Biochemist: The target is a cupin domain-containing protein from the Bacteroidota/Chlorobiota group.

Target sequence: MSKTAEYWINSLALKPHPEGGYYREVYRSEEELKQHSLPLRYAGDRAFATSIFFLLKNNQISAFHRIQSDETWHCYAGVTLELFVLQTDGSLAHLLLGSQVERGEYLQVTIPRQHWFAARLVEQQGYALLGCTVAPGFHFDDFELANRKELIDRYPKHAEIISALTYD

Starting minibinder: QYNYLSEEEENRENFEFFLVVALQRYKISKRNDPKITAEEFLKKQKKFLKLLRENFSKEEVKEFFRRFYEEVAKSQ

This is the structural model for those sequences.
Amino acid sequence: MSKTAEYWINSLALKPHPEGGYYREVYRSEEELKQHSLPLRYAGDRAFATSIFFLLKNNQISAFHRIQSDETWHCYAGVTLELFVLQTDGSLAHLLLGSQVERGEYLQVTIPRQHWFAARLVEQQGYALLGCTVAPGFHFDDFELANRKELIDRYPKHAEIISALTYD
Amino acid sequence: QYNYLSEEEENRENFEFFLVVALQRYKISKRNDPKITAEEFLKKQKKFLKLLRENFSKEEVKEFFRRFYEEVAKSQ
Repeated sequence: MSKTAEYWINSLALKPHPEGGYYREVYRSEEELKQHSLPLRYAGDRAFATSIFFLLKNNQISAFHRIQSDETWHCYAGVTLELFVLQTDGSLAHLLLGSQVERGEYLQVTIPRQHWFAARLVEQQGYALLGCTVAPGFHFDDFELANRKELIDRYPKHAEIISALTYD
Repeated sequence: QYNYLSEEEENRENFEFFLVVALQRYKISKRNDPKITAEEFLKKQKKFLKLLRENFSKEEVKEFFRRFYEEVAKSQ
């Protein structure tokens, strides 16, 4: 029998994500990069890397946000997840994260630093279990939720998907 | 594999994340509607508050609101 979202939430002791979905940080390096050794965009010291499990189910979304580090997403289980990444040239990258590589799905995708990105299940039913690794490691000072109005003003050609994947 | 954080550390990190998200959503709401009060904003956060209350103790929820209003006051 195939595993359920509830199986993973319980087996991996996932915590609720404040935006919806579930996560658990399972790695944070004990060593840190000092601020003076980091690019100027960082406001303090950072772990070398952090990694989480992340799970979305049904109509839960990862709303448009950005961070100061690159973030790599790994597909572990469940249904196809779609990633949307707003590019510096104004275009929108649309990537499918999943195991059906013959259908153009990626097992892993790296979102480059400072790019707005969002995710949801393609069918908005079922679940997707992922790993997300951030290097230099995640810090709340780097996390920025998108403002829908401001983001549409900057990317007017993508207003429909931005409206679907932001909170107003 | 191995969890390198204690249960208490994980709960504290999760609590801080809820607070960070709430404050960012308030900042967004305030920019979109400068007349909105923190109290009015929170009343609209029904799903968020339900999730908060389901996953934190009564003492932790009281501390969440204390810290939320404290941070809002600093930004005014």

Structural biologist: Every structure and binding outcome here is computed, and none is measured.

Biochemist: The first trial edits the binder's glutamate 10 to aspartate, phenylalanine 17 to glutamine, valine 21 to arginine and leucine 51 to valine. On the target, these respectively pair with Arg24, nestle among His17, Pro18, Tyr23, Phe140 and Phe143, touch Pro18 and Glu19, and cover Pro16. How would you classify the effect?

Structural biologist: Strongly detrimental, by prediction. No reliable bound arrangement emerges. Stripping an aromatic ring from that largely nonpolar patch is a plausible cause, though the edits aren't separated.

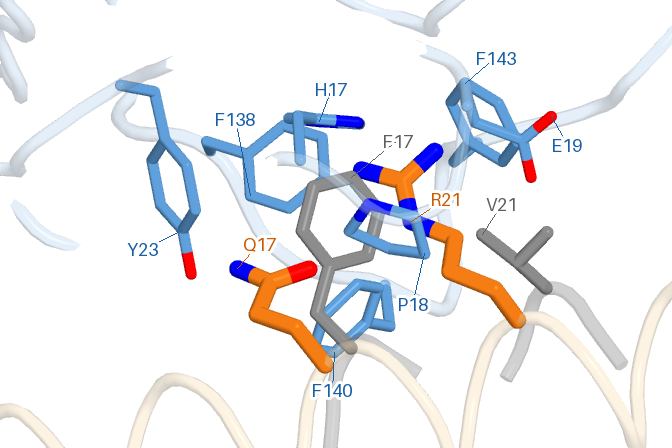
Phenylalanine 17 to glutamine and valine 21 to arginine near the target's Pro18, Glu19, Tyr23 and Phe140, with old side chains gray, new ones orange and target residues blue. Only one of the repeated predictions is pictured each time, with dashes for its possible hydrogen bonds; some don't hold up in repeat predictions, and the text doesn't count them.

Biochemist: The starting design remains the parent. Next come asparagine 3 to glutamine, phenylalanine 18 to valine, arginine 31 to glutamate and asparagine 55 to tyrosine. Asn3 grazes the target, Phe18 and Asn55 meet its Pro16, and Arg31 pairs with its Glu150. Would this bind less well?

Structural biologist: Yes, less well, as modelled. Tyr55 adds contact with the target's Lys15, but Val18 reaches only its Pro18. Glu31 hydrogen-bonds to the target's Asn147 while facing Glu150, so repulsion probably contributes.

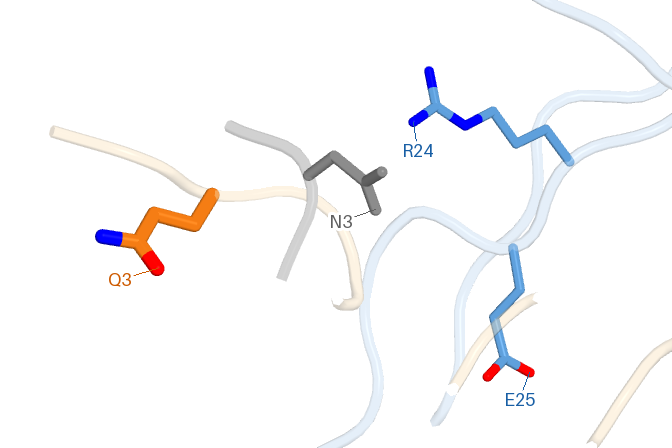
Asparagine 3 to glutamine, beside the target's Arg24 and Glu25.

Biochemist: What about leucine 5 to tyrosine with glutamate 16 to leucine? The old residues brush the target's Glu25 and lean on its Phe140, respectively. Worth it?

Structural biologist: Not for binding; no change is expected. Tyr5 hydrogen-bonds to the target's Glu25 and Arg28, and Leu16 keeps the Phe140 contact. Exposed hydrogen bonds may merely replace those with water.

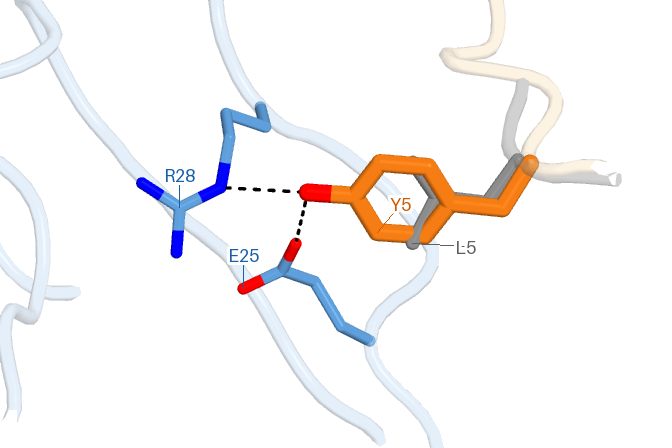
Leucine 5 to tyrosine, with the target's Glu25 and Arg28.

Biochemist: Take tyrosine 2 to isoleucine and phenylalanine 18 to leucine. Tyr2 skims the target's Val26, while Phe18 rests against its Pro16 and Pro18. Does that compromise binding?

Structural biologist: Yes, severely, in the prediction, which finds no dependable complex. I suspect position 18, since flat aromatic rings stack well against proline and Tyr2 contributes little contact.

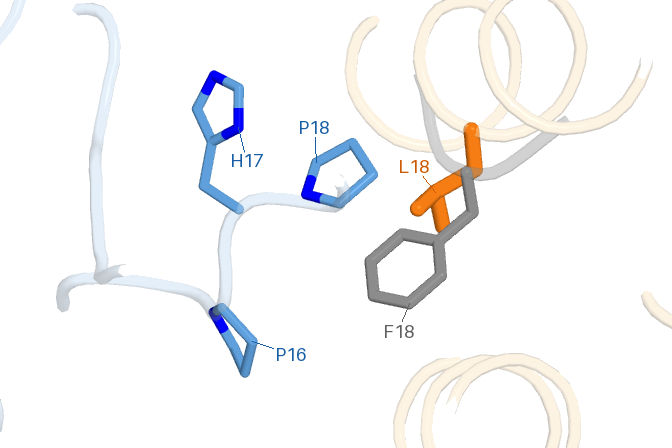
Phenylalanine 18 to leucine, by the target's Pro16, His17 and Pro18.

Biochemist: Now tyrosine 4 to isoleucine, glutamate 10 to glutamine, phenylalanine 17 to tyrosine and arginine 25 to glutamate. Tyr4 grazes the target's Val26, Glu10 pairs with its Arg24, Phe17 fills its aromatic patch, and Arg25 lies on its Tyr167. Does binding improve or worsen?

Structural biologist: It's predicted to worsen greatly. Ile4 finds the target's Tyr27 and Arg28, but Gln10 cannot form the salt bridge, Tyr17 trades the target's Phe143 for Phe138, and Glu25 leaves its Tyr167. Any of those losses could matter.

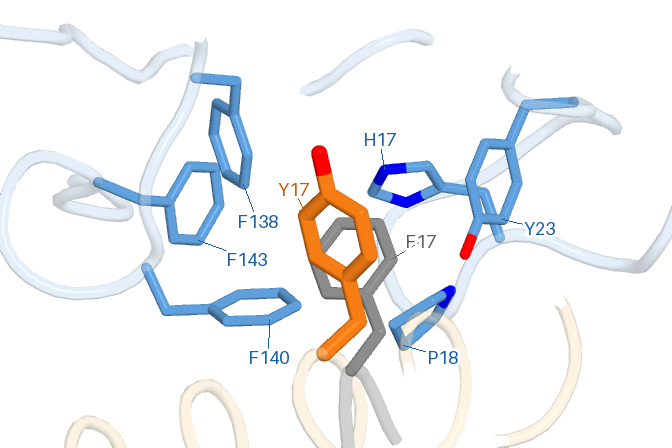
Phenylalanine 17 to tyrosine, among the target's Pro18, Tyr23, Phe138, Phe140 and Phe143.

Biochemist: Is tyrosine 2 to phenylalanine plus glutamate 10 to aspartate an improvement? Again, the old residues skim the target's Val26 and pair with its Arg24.

Structural biologist: No, a predicted regression. Phe2 makes no lasting contact, and Asp10 switches to the target's Lys15. The binder also loses hydrogen bonds to the target's Pro16 backbone and Asn147. Perhaps the shorter acid seats the helix differently.

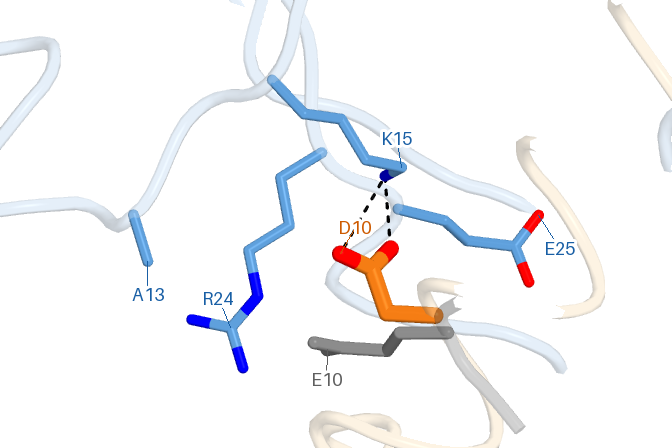
Glutamate 10 to aspartate, near the target's Lys15 and Arg24.

Biochemist: Classify valine 21 to isoleucine with isoleucine 28 to threonine. Val21 touches the target's Pro18 and Glu19, and Ile28 its Leu145 and Asn147.

Structural biologist: Detrimental, as computed. Ile21 additionally reaches the target's Phe143, but Thr28 lets go of its Leu145. A smaller, more polar residue probably covers that leucine poorly.

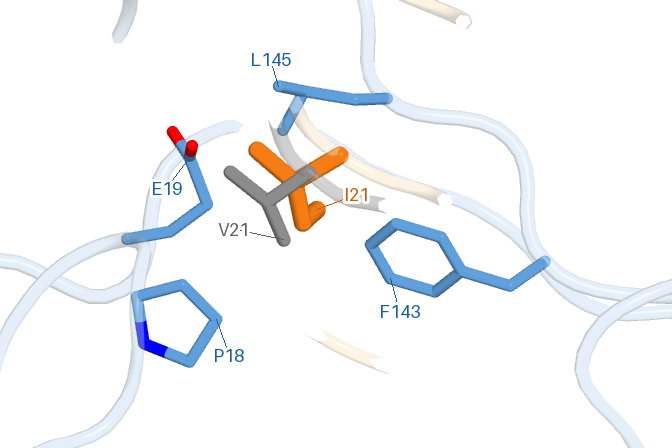
Valine 21 to isoleucine, with the target's Pro18, Glu19, Phe143 and Leu145.

Biochemist: Consider glutamate 16 to phenylalanine and phenylalanine 18 to tyrosine, at the contacts with the target's Phe140 and its two prolines, respectively. Would binding be weaker?

Structural biologist: No, about the same is expected. Phe16 stays on the target's Phe140. Tyr18 keeps a ring on its Pro18 and hydrogen-bonds to its Pro16 backbone, while the binder's Asn14 loses that bond. This fits position 18 preferring a large aromatic.

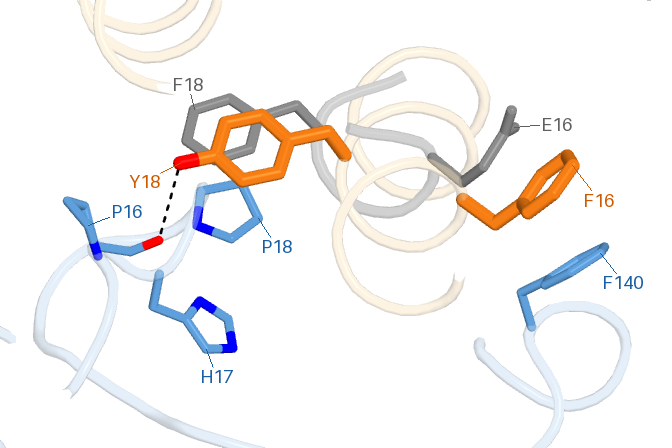
Phenylalanine 18 to tyrosine and glutamate 16 to phenylalanine, against the target's Pro16, Pro18 and Phe140.

Biochemist: How about tyrosine 2 to proline and glutamate 13 to glutamine? Tyr2 grazes the target's Val26, and Glu13 its Tyr23 and Phe140. Worth making?

Structural biologist: Probably, yes. A gain is predicted, and this becomes the parent. Pro2 has no persistent contact, while Gln13 hydrogen-bonds to the target's Glu25. Swapping an acid for an amide near another acid may outweigh the contacts that the binder's Asn14 and Phe18 lose with the target's Pro16, though proline could contribute too.

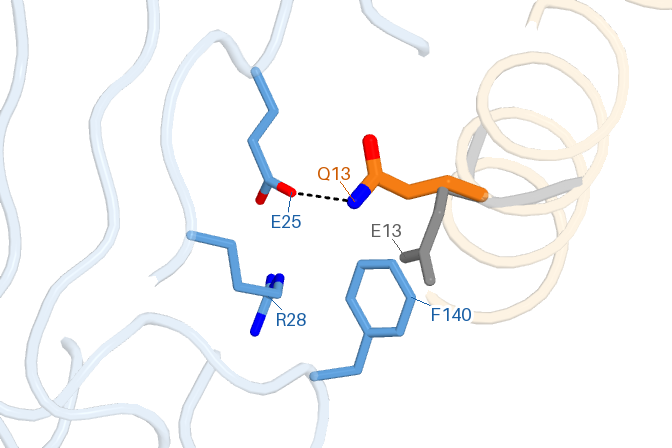
Glutamate 13 to glutamine, near the target's Glu25, Arg28 and Phe140.

Biochemist: In this parent, Tyr4 lies against the target's Val26 and Phe18 against its Pro18. Do tyrosine 4 to glutamate and phenylalanine 18 to histidine compromise binding?

Structural biologist: Yes, heavily, by prediction. Yet Glu4 forms a salt bridge with the target's Arg24, and His18 still meets its Pro18. The contacts don't explain much, although histidine's smaller, polar ring may suit proline less.

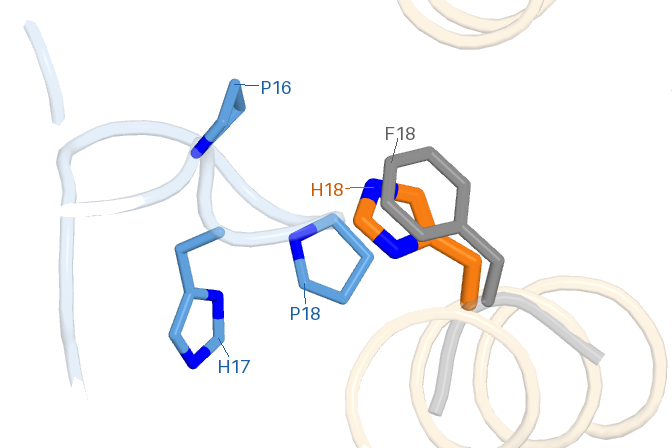
Phenylalanine 18 to histidine, beside the target's Pro16, His17 and Pro18.

Biochemist: Next are glutamine 13 to phenylalanine, valine 21 to isoleucine, glutamine 24 to phenylalanine and leucine 51 to phenylalanine. On the target, these respectively bond to Glu25, touch Pro18 and Glu19, bond to the Phe143 and Leu145 backbone, and cover Pro16. Better or worse?

Structural biologist: Much worse, as modelled. The glutamines' hydrogen bonds disappear. Phe13 moves to the target's Phe138 and Phe140, Phe24 to its Glu144 and Leu145, and Phe51 off its Pro16. The binder's Phe17 loses the target's Phe143, although Ile21 reaches it. The added bulk may disturb the fit.

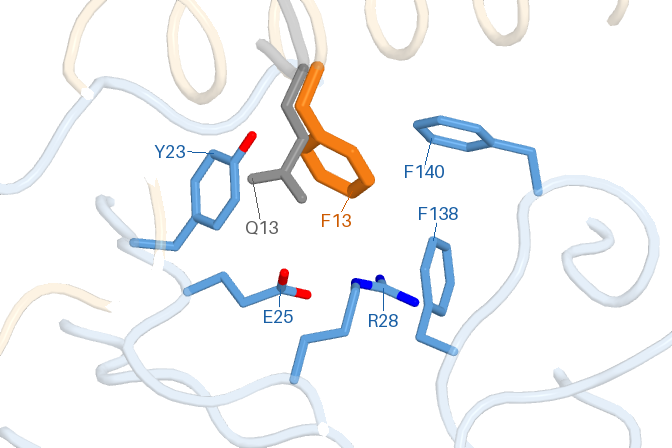
Glutamine 13 to phenylalanine, with the target's Tyr23, Glu25, Phe138 and Phe140.

Biochemist: Then asparagine 3 to serine, glutamate 16 to glutamine, arginine 31 to lysine and asparagine 55 to threonine. Asn3 has no regular partner; the others meet the target's Phe140, Glu150 and Pro16, respectively. An improvement?

Structural biologist: No, predicted binding is neither better nor worse. Ser3 brushes the target's Val26 and the others keep their partners. Lysine preserves the salt bridge, so either positive side chain seems adequate.

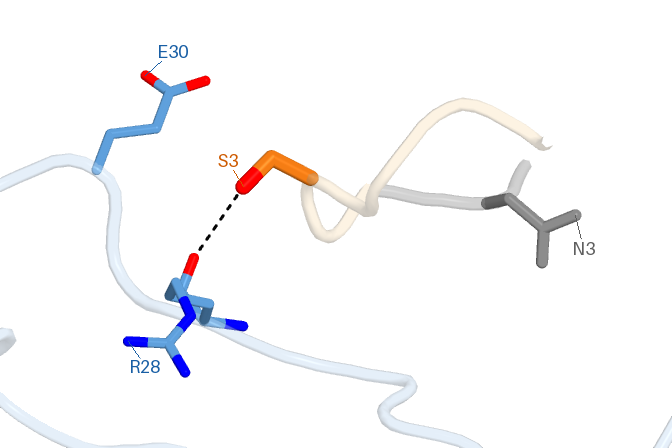
Asparagine 3 to serine near the target's Arg28 and Glu30, with the old binder laid onto the new pose.

Biochemist: Classify asparagine 14 to glutamine, glutamine 24 to leucine, arginine 31 to lysine and asparagine 55 to threonine. Asn14 hydrogen-bonds to the target's Tyr23, and Gln24 to its Phe143 and Leu145 backbone. The other two meet its Glu150 and Pro16.

Structural biologist: Enhancing, by prediction, so this is the new parent. Gln14 lies along the target's Lys15 and bonds to its Pro16 backbone, while Leu24 makes hydrophobic contact with its Phe143 and Leu145. Lys31 keeps the salt bridge and Thr55 makes only light contact. Those two appeared in the preceding neutral trial, so longer reach at 14 or nonpolar packing at 24 is the likelier cause.

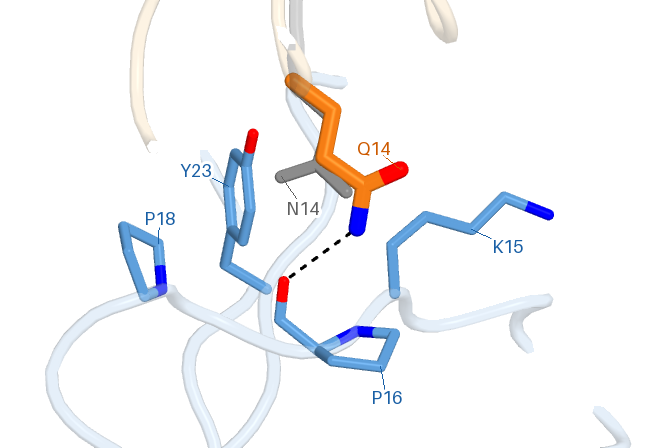
Asparagine 14 to glutamine, with the target's Lys15, Pro16, Pro18 and Tyr23.

Biochemist: Now glutamate 16 to isoleucine, phenylalanine 18 to leucine, valine 20 to leucine and lysine 31 to alanine. Glu16 and Val20 touch the target's Phe140, Phe18 its His17 and Pro18, and Lys31 its Glu150. Would this bind less well?

Structural biologist: Yes, far less well, as computed. Ile16 and Leu20 retain the target's Phe140, but Leu18 loses its His17 and Ala31 cannot pair with its Glu150. The missing ring and charge are both suspects.

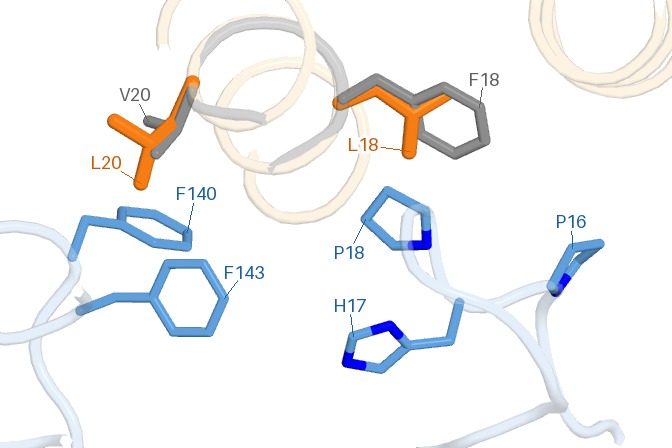
Phenylalanine 18 to leucine and valine 20 to leucine, near the target's His17, Pro18 and Phe140.

Biochemist: What about glutamate 16 to tryptophan, phenylalanine 17 to tyrosine, valine 21 to arginine and arginine 25 to isoleucine? The first three contact the target around Phe140 and Pro18. Arg25 now pairs with its Glu19 besides touching its Tyr167. Worth it?

Structural biologist: Probably not; binding is predicted to fall sharply. Trp16 and Arg21 keep their partners, but Tyr17 loses the target's His17, and Ile25 exchanges both partners for its Leu145. The lost salt bridge may matter, as may a hydroxyl in the aromatic patch.

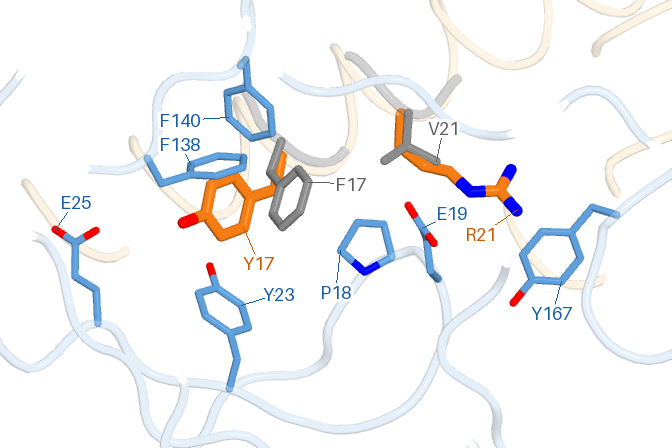
Phenylalanine 17 to tyrosine and valine 21 to arginine, among the target's Pro18, Glu19, Tyr23 and Phe140.

Biochemist: Take tyrosine 4 to phenylalanine, glutamine 13 to glutamate, valine 20 to glutamine and isoleucine 28 to asparagine. On the target, these respectively graze Val26, bond to Glu25, touch Phe140, and cover Leu145 and Asn147. Is binding compromised?

Structural biologist: Yes, the prediction is weaker. Phe4 stays peripheral, Glu13 sits near the target's like-charged Glu25, and Gln20 leaves its Phe140. Asn28 gains hydrogen bonds along the target's Leu145 to Asn147 stretch, apparently too little to offset repulsion and lost nonpolar contact.

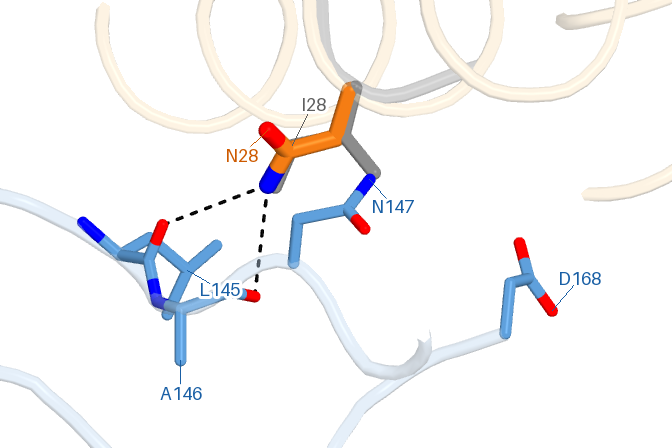
Isoleucine 28 to asparagine, beside the target's Leu145, Ala146 and Asn147.

Biochemist: Consider glutamate 16 to isoleucine, arginine 25 to glutamate, asparagine 32 to leucine and phenylalanine 48 to isoleucine. On the target, these respectively touch Phe140, engage Glu19 and Tyr167, bond to Asn147, and skim Pro18. Does binding improve or worsen?

Structural biologist: It worsens greatly in the model. Ile16 and Ile48 contact the same partners, but Leu32 loses the hydrogen bond, and the binder's Glu25 faces the target's Glu19. Turning attraction into repulsion is a likely contributor.

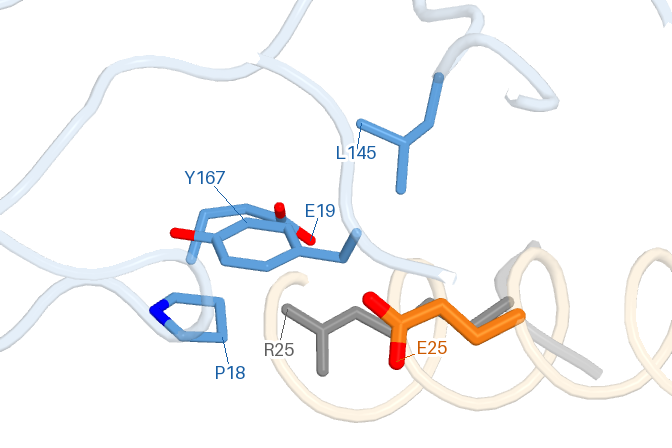
Arginine 25 to glutamate, with the target's Glu19, Leu145 and Tyr167.

Biochemist: Which design is best overall?

Structural biologist: The current parent, carrying Pro2, Gln13, Gln14, Leu24, Lys31 and Thr55. Its interface is confidently modelled, and it is predicted to bind better than the start.

Final sequence: QPNYLSEEEENRQQFEFFLVVALLRYKISKKNDPKITAEEFLKKQKKFLKLLRETFSKEEVKEFFRRFYEEVAKSQ

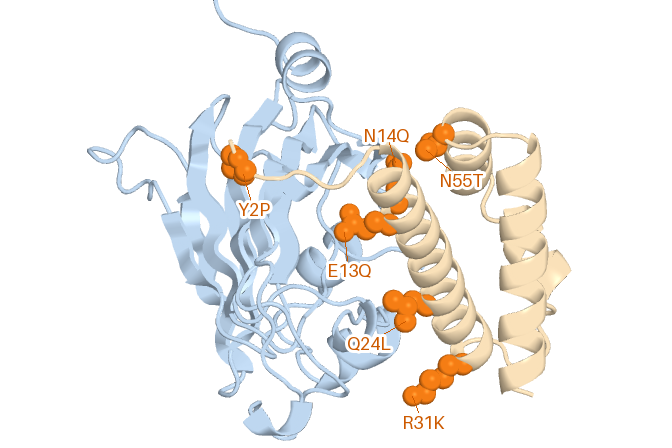
The final complex, with the target pale blue, the binder pale orange and side chains that differ from the start as orange spheres.

Biochemist: So what does this target want from a binder?

Structural biologist: The predictions favor a first helix with a nonpolar face. That means phenylalanine at 17 among the target's Pro18, Tyr23 and Phe140, phenylalanine or tyrosine at 18 against its Pro18, valines at 20 and 21, and Leu24 and Ile28 over its Phe143 and Leu145 region. The binder's third helix adds Leu51 against the target's Pro16.

Around that face, they favor Glu10 opposite the target's Arg24, Arg25 opposite its Glu19, and lysine or arginine at 31 opposite its Glu150. Amides at 13, 14 and 32 bond to the target's Glu25, Pro16 backbone and Asn147. Binder position 16 appears fairly tolerant.

They disfavor acids at binder positions 13, 25 and 31, smaller residues at 18, and polar replacements at 17, 20, 21 and 28. Because the edits come in groups, each of these preferences remains an inference.